# A Minibinder on the Strand Edge of an ElaA Family Protein

The starting design is a 71-residue minibinder that lays a helix and an extended tail against its target, an ElaA family protein.

Target sequence: MNWKTLDFEQLTARELYLILRARSAVFVVEQSHVHLDPDGRDETGTHVFAAEDMSRSMPVLAYARIHEGDAEDPEVVVDKILTSPLRRGDGTAHALIERVLAVTAERWPGRRVRLTAPVSLRGFYEAFGFRKTEGPFLEHGMPYIGLTRKSRQPRETSGANNAQFAPGESATTYELL

Starting design: NDDDDGGRRYVDVDVLLASMRRKLQEVRDAAADGDDDDDAAKLARAERIVRRRLAALEILERDGDELVLVQ

This is the structural model for those sequences.
Amino acid sequence: MNWKTLDFEQLTARELYLILRARSAVFVVEQSHVHLDPDGRDETGTHVFAAEDMSRSMPVLAYARIHEGDAEDPEVVVDKILTSPLRRGDGTAHALIERVLAVTAERWPGRRVRLTAPVSLRGFYEAFGFRKTEGPFLEHGMPYIGLTRKSRQPRETSGANNAQFAPGESATTYELL
Amino acid sequence: NDDDDGGRRYVDVDVLLASMRRKLQEVRDAAADGDDDDDAAKLARAERIVRRRLAALEILERDGDELVLVQ
């Protein structure tokens, strides 16, 4: 499995096409959720994905998108988390999250990481040090929660920050991993 | 009267569970009655979606969590 971490401007047209095809196959088709999945946030995102070396119809096996925060919202946000139906229950999702966390630690050291996920995946994310900080929220028929992970190098406890959770924007973590 | 938390609307988890359990039975009944291969694939996907949602709702029921509706 070939892992890549690329900002939007670094993606080839073929890589972008294959990413969007995988997201459509999982979030639109498999989840039966009609929506415009390319949401205008891909152009400023960091794209983490695993692909086959061979040219095939659906070579993207795992994918996540990472957003750098800003001064008002300093948390790093991960969304569009998916694995191919061919790569579930086999450790691929674990490898994806390990890679994502390594990227965030290197690129944005000290930043909290936030994501949303179905309630049923709470235990999976807690194994990486995430904890539930928001929800549950019902979105498109599925209960979701917001989860946040502290930096591995806490210099001082900054007290509770109630970063605003926007459930409708983050309900893009796939229901199974 | 679900908006007492600054406009938030809450969902009754037990009502939603009952609704999802009925939906699951309807999908299974339709799948048992269907003869068309195209319909079989669509019904199998529908069943998986409903089962995943039901499993998540059962977690909320067990934990006693309040569920907020997002439009």

All structures and binding outcomes described here are computed predictions, not measurements.

The binder's second helix spans a polar patch, where its Arg52 forms salt bridges with target Glu30 and Glu175, and a nonpolar one, where its Leu60 sits among target Val119, Pro136 and Pro143. The binder's C-terminal tail follows the target segment from Pro136 to Leu138, pairing with it backbone to backbone. Each step alters the parent sequence, meaning the best design so far, and only improvements are carried forward.

## The tail and the proline patch

In step 1, I59F/D65T/E66V/L67F is a large predicted loss for binding. In the parent sequence, Ile59 rests on target Ser120, Asp65 and Leu67 cover target Pro136, and Glu66 only grazes it. Binder Leu67 also reaches target Phe137 and Leu138. The variant cannot be placed reliably. The new aromatic rings may crowd the interface, but no substitution can be blamed individually.

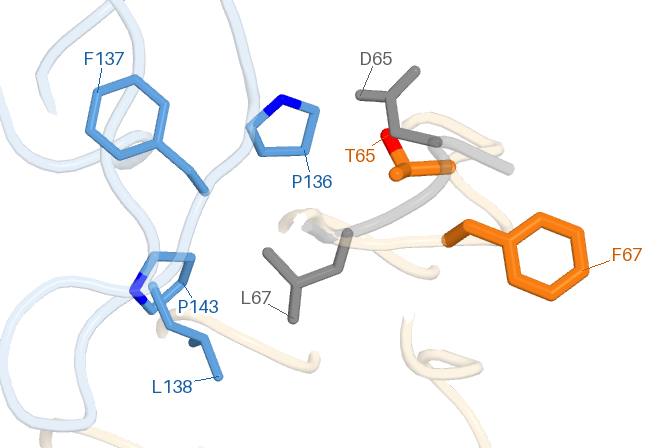
L67F and D65T near target Pro136, Phe137 and Leu138, with old side chains gray, new ones orange and target residues blue. Dashes in these pictures mark polar contacts in a single prediction; the discussion ignores those that don't recur across predictions.

In step 2, the predicted effect of L60A on binding is strongly unfavorable. Leucine reaches from the helix to target Val119, Pro136 and Pro143, whereas alanine holds no lasting contact. Proline rings and valine offer hydrocarbon surfaces, and a methyl group is probably too short to bury them.

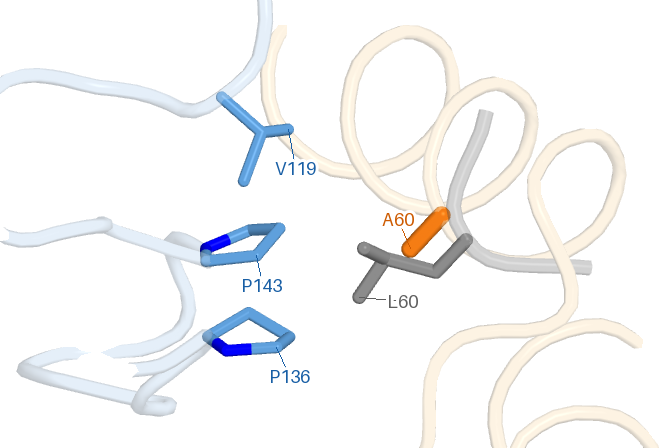
L60A beside target Val119, Pro136 and Pro143.

In step 3, the binder with L60E/V68L is predicted to fall far behind the parent sequence. No dependable pose emerges. Binder Val68 had touched target Phe137 and made backbone hydrogen bonds, which leucine could in principle keep. Glutamate at position 60 would bring a charge onto the nonpolar patch, making it the likelier cause, although the substitutions are not separated.

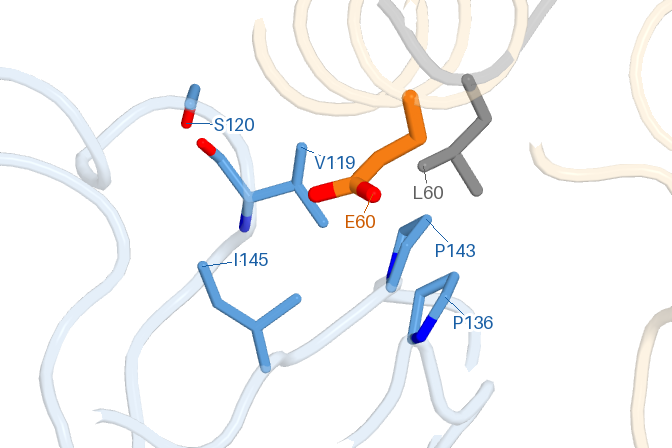
L60E, laid onto the parent's pose, near target Val119, Pro136 and Pro143.

In step 4, I59V/L67A/V68M/L69Y is a large loss for modelled binding. The pose shifts, and backbone pairing with target Pro136 and Leu138 passes from binder position 68 to Tyr69. Binder Met68 covers the surface that the shortened Ala67 vacates, and position 59 moves from target Ser120 to Val119. Binder Val11 and Leu16 both leave target Leu138. The tail appears to slip by one residue into a poorer register.

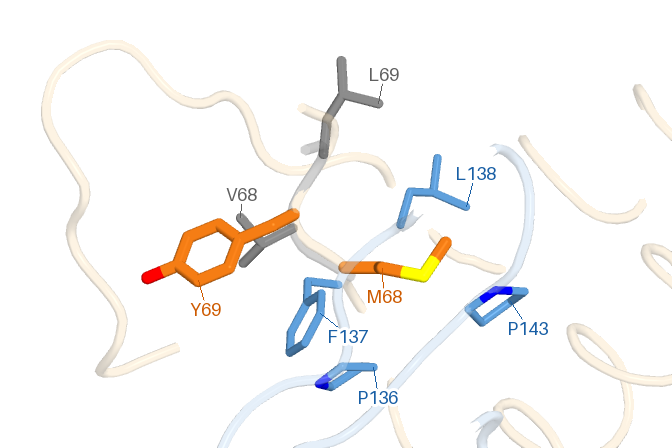
V68M and L69Y with target Pro136, Phe137, Leu138 and Pro143.

In step 5, V70Y has a strongly unfavorable computed effect on binding. Tyrosine still lies against target Phe137, but valine's backbone hydrogen bond to target Leu138 disappears, as does the contact of binder Val11 with that leucine. In this setting the phenol ring may disturb the seating of the tail.

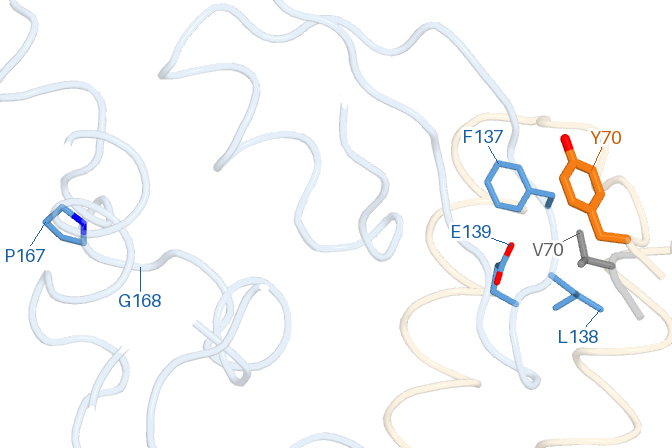
V70Y near target Phe137, Leu138 and Glu139.

## Along the second helix

In step 6, the binder with A41E is predicted to outbind the parent sequence, and the substitution is carried forward. Neither alanine nor glutamate at this helical position holds a contact with the target. Farther along, binder Arg53 gains a hydrogen bond to the backbone of target Gly141. An indirect effect on the helix is possible, but the contacts do not explain the gain.

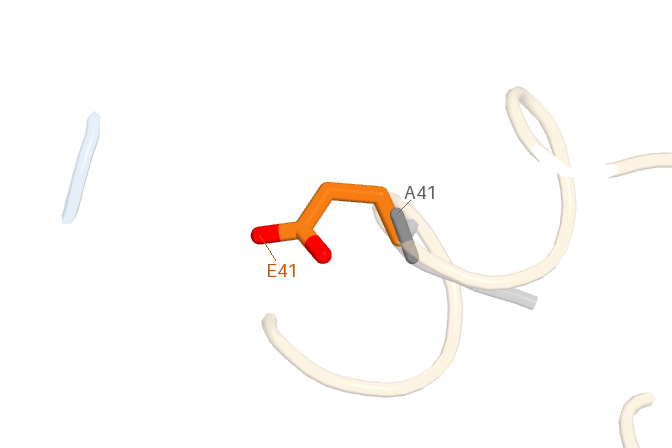
A41E, with no target residue close enough to be drawn.

In step 7, R52H/L60F is a large predicted loss for binding. The parent's Arg52 pairs with target Glu30 and leans on Leu176, while its Leu60 fills the proline patch. The variant finds no convincing position on the target. A rigid phenyl ring may fit that patch poorly, though this step alone cannot distinguish the two substitutions.

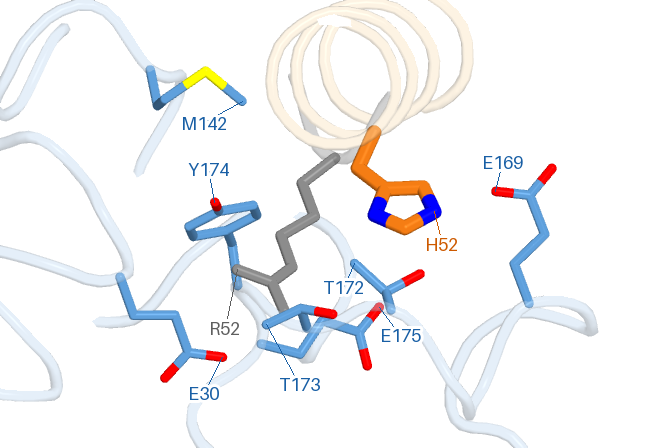
R52H with target Glu30, Met142, Thr172 and Glu175.

In step 8, the modelled effect of A56Q on binding is strongly unfavorable. Alanine simply sits against target Pro143. Glutamine keeps that contact, reaches target Met142 and hydrogen-bonds to Val119 and Ser120, while binder Arg45 loses its packing against target Glu30. The added contacts do not account for the outcome. Perhaps accommodating and desolvating so long a side chain costs more than its bonds repay.

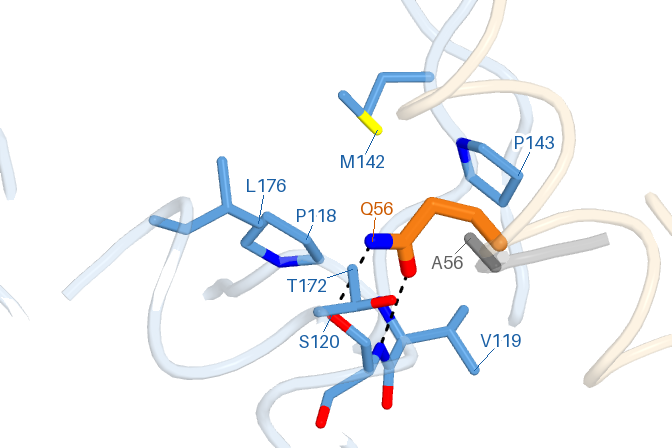
A56Q among target Val119, Ser120, Met142 and Pro143.

## Around target Pro136

In step 9, the binder with D65E is expected to roughly match the parent sequence, which stays unchanged. Both acids touch target Pro136 from the binder's tail, and the longer glutamate also forms a salt bridge with target Lys132. Surface ion pairs compete with water, which may be why this one adds little.

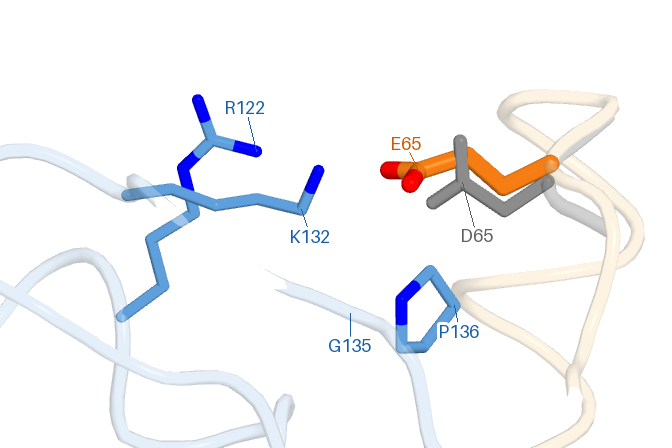
D65E near target Lys132 and Pro136.

In step 10, L60A, now alongside Glu41, is again a large loss for predicted binding. Contact with target Val119, Pro136 and Pro143 vanishes as before. Binder Arg52 also loses its salt bridge to target Glu30, and binder Arg53 its hydrogen bond to target Gly141. This suggests that position 60 helps seat the whole helix.

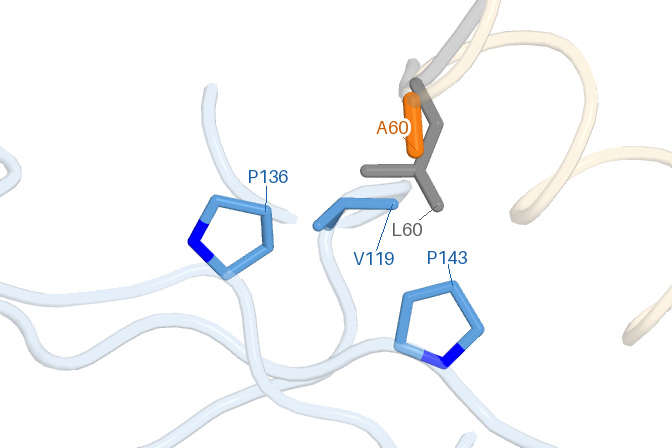
L60A facing target Val119, Pro136 and Pro143.

## The acidic patch and its neighbors

In step 11, the computed effect of R45Y/A55V/I59L/E66D on binding is strongly unfavorable. Binder Tyr45 keeps arginine's hydrogen bond to the backbone of target Val29 but leaves Glu30, and binder Val55 lacks alanine's contact with target Thr172. Positions 59 and 66 keep their partners. Removing a positive charge near an acid may contribute, but these modest changes do not clearly explain so large a loss.

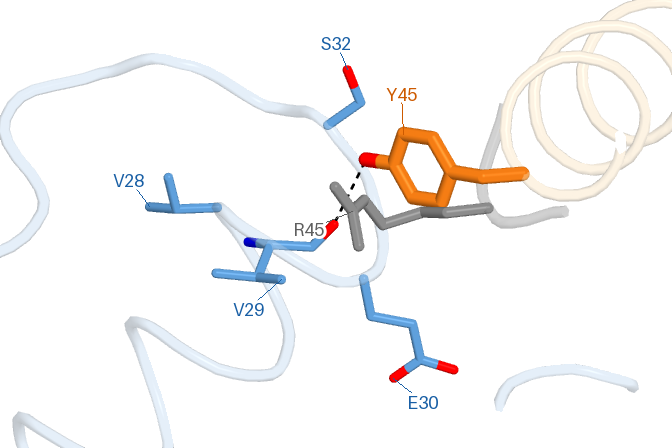
R45Y beside target Val29, Glu30 and Ser32.

In step 12, the binder with R52V is predicted to perform about as well as the parent sequence and is not retained. Valine gives up the salt bridge to target Glu30 but escapes the like charge of target Arg88, and it nestles against target Met142, Thr172, Glu175 and Leu176. Packing and relief from repulsion plausibly offset the missing ion pair.

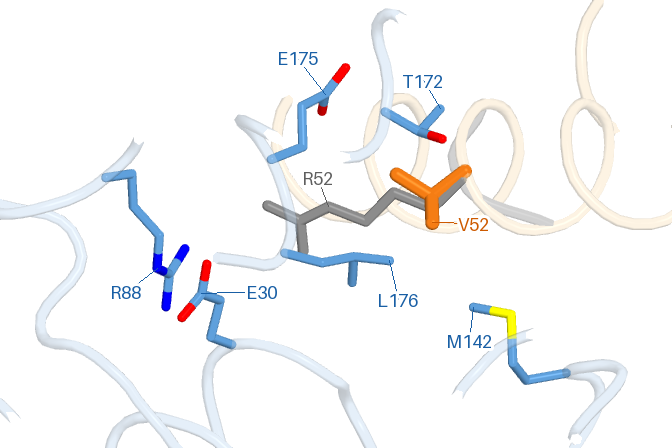
R52V with target Glu30, Arg88, Met142, Glu175 and Leu176.

## The helix and tail together

In step 13, R52N/R53H/L69A/V70F is about binding-neutral in the prediction and is not carried forward. Binder Asn52 drops the salt bridge to target Glu30, while His53 keeps arginine's hydrogen bond to target Gly141, loses the one to His140 and touches Met142. Binder Ala69 and Phe70 only brush target Leu138, and position 70 loses its backbone pairing. New packing of binder Leu67 against target Pro143 may compensate, but the contacts leave this tolerance largely unexplained.

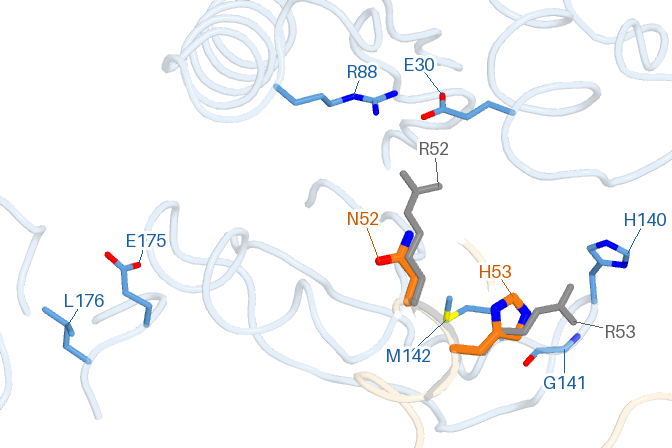
R53H and R52N near target Glu30, His140, Gly141 and Met142.

In step 14, R8K/I49V/D65E/V70R has a favorable predicted effect on binding, and the variant becomes the parent sequence. Binder position 8 stays out of contact, and Val49 keeps target Gln31 while releasing Ser32. Binder Glu65 again pairs with target Lys132. Binder Arg70 preserves both valine's packing against target Phe137 and its backbone bond to Leu138, perhaps because a flexible chain fits where aromatic rings do not. D65E was neutral alone, and no single substitution can claim the gain.

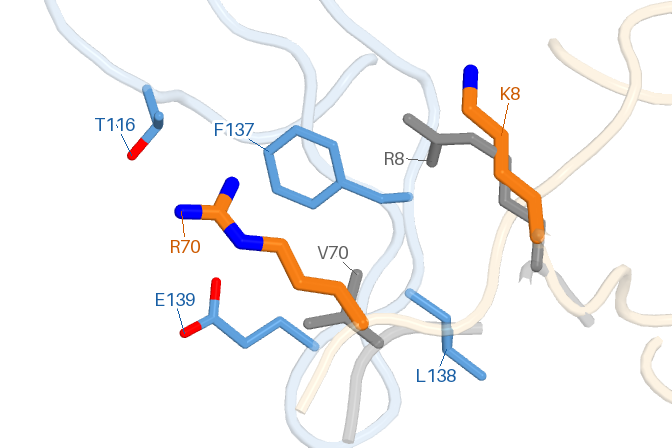
V70R and R8K, with target Phe137, Leu138 and Glu139.

In step 15, the binder with R52H/L60I is predicted to outbind the parent sequence and replaces it. Binder His52 exchanges arginine's salt bridges for a hydrogen bond to target Glu175, keeps Leu176 and avoids repulsion from target Arg88. Binder Arg51 takes up a salt bridge with Glu175, and binder Arg53 gains contacts with target Gly141 and Met142. Isoleucine covers the same proline patch as leucine. Since R52H also appeared in step 7, phenylalanine now looks the likelier cause of that loss, although the parents differ.

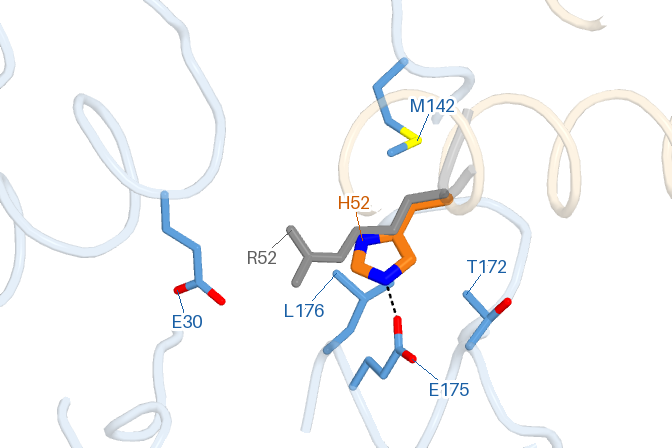
R52H near target Glu30, Thr172, Glu175 and Leu176.

## The middle of the second helix and the base of the tail

In step 16, V50L is predicted to be binding-neutral and is not kept. Neither side chain engages the target, so a conservative exchange would plausibly matter little. Binder Arg53 loses its hydrogen bond to target Gly141 at no evident cost.

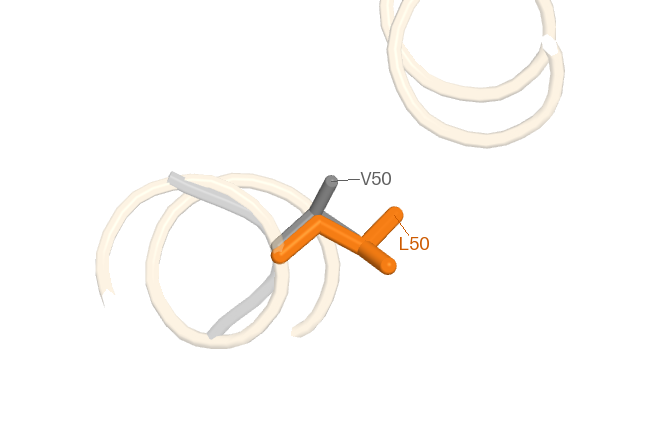
V50L, with no target residue near enough to appear.

In step 17, L54I/A56N/I60V/L67V has essentially no computed effect on binding, and the parent sequence stands. Binder position 54 remains off the interface, and Val60 and Val67 retain their predecessors' nonpolar partners. Binder Asn56 adds hydrogen bonds to target Val119 and Ser120, while target Leu138 loses binder Leu16 and its backbone bond to binder Arg70. Asparagine may be tolerated where glutamine was not because it is shorter, or because the accompanying substitutions make room.

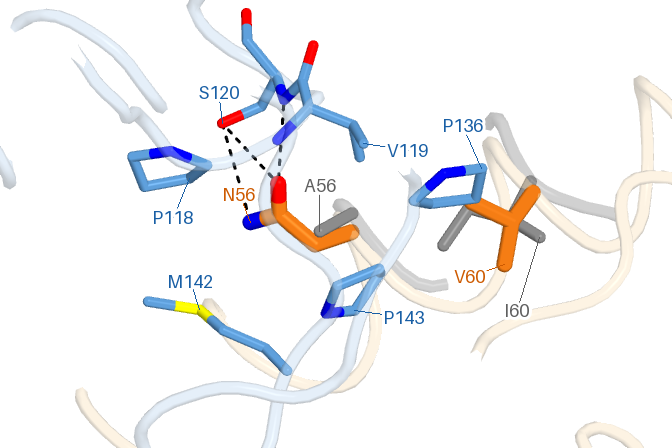
A56N and I60V among target Val119, Ser120, Pro136 and Pro143.

In step 18, the binder with R51A/H52Q/A55P/L67P is predicted to underperform the parent sequence by a wide margin. It cannot be positioned with confidence. In the parent, Arg51 and His52 hold target Glu175, Ala55 touches target Thr172, and Leu67 lies along target Pro136 to Leu138. Proline lacks an amide hydrogen and restricts the backbone, so it could distort both helix and tail, though the other substitutions may share the blame.

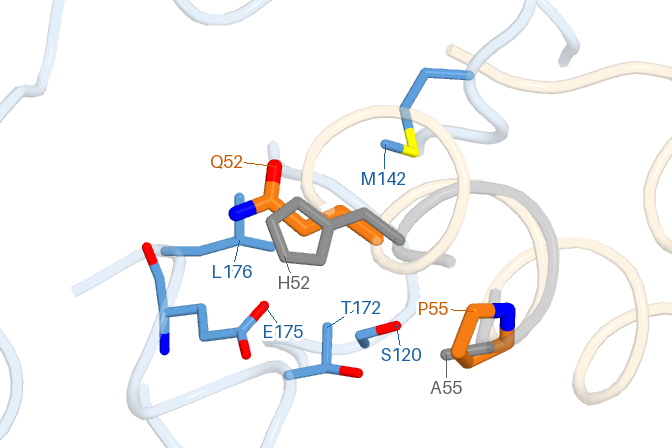
H52Q and A55P, laid onto the parent's pose, near target Thr172, Glu175 and Leu176.

## What the target asks of a binder

The best design comes from step 15 and carries R8K/A41E/I49V/R52H/L60I/D65E/V70R. It is predicted to bind far better than the start, with a confidently modelled interface.

Final sequence: NDDDDGGKRYVDVDVLLASMRRKLQEVRDAAADGDDDDDAEKLARAERVVRHRLAALEIIERDGEELVLRQ

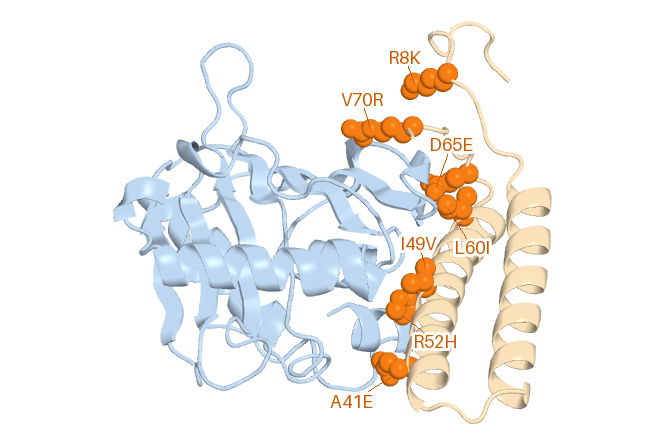
The whole final complex, with the target pale blue, the binder pale orange and side chains that differ from the start as orange spheres.

The predictions favor, most clearly, a branched aliphatic side chain at binder position 60 against target Val119, Pro136 and Pro143. Leucine and isoleucine serve, and valine is tolerated in combination. Alanine is costly, and glutamate and phenylalanine appear only in much poorer variants. Nearby position 56 suits a small residue: alanine, or possibly asparagine, but not glutamine.

They also favor a tail paired in register with the target strand through the backbones of binder positions 68, 70 and 71, with an aliphatic residue at 67 and with binder Val11 and Leu16 resting on target Leu138. Position 70 accepts valine or arginine, and in the final design arginine also reaches target Glu134. Tyrosine there is best avoided, as are combinations that shift the tail or put prolines into the contact segments.

The acidic patch is more permissive. The best design meets target Glu175 with binder Arg51 and His52 and keeps binder Arg45 beside target Glu30, but position 52 needs no positive charge. An added salt bridge or hydrogen bond does not by itself improve predicted binding, so polar contacts are best arranged around a well-fitted nonpolar anchor and an undisturbed tail.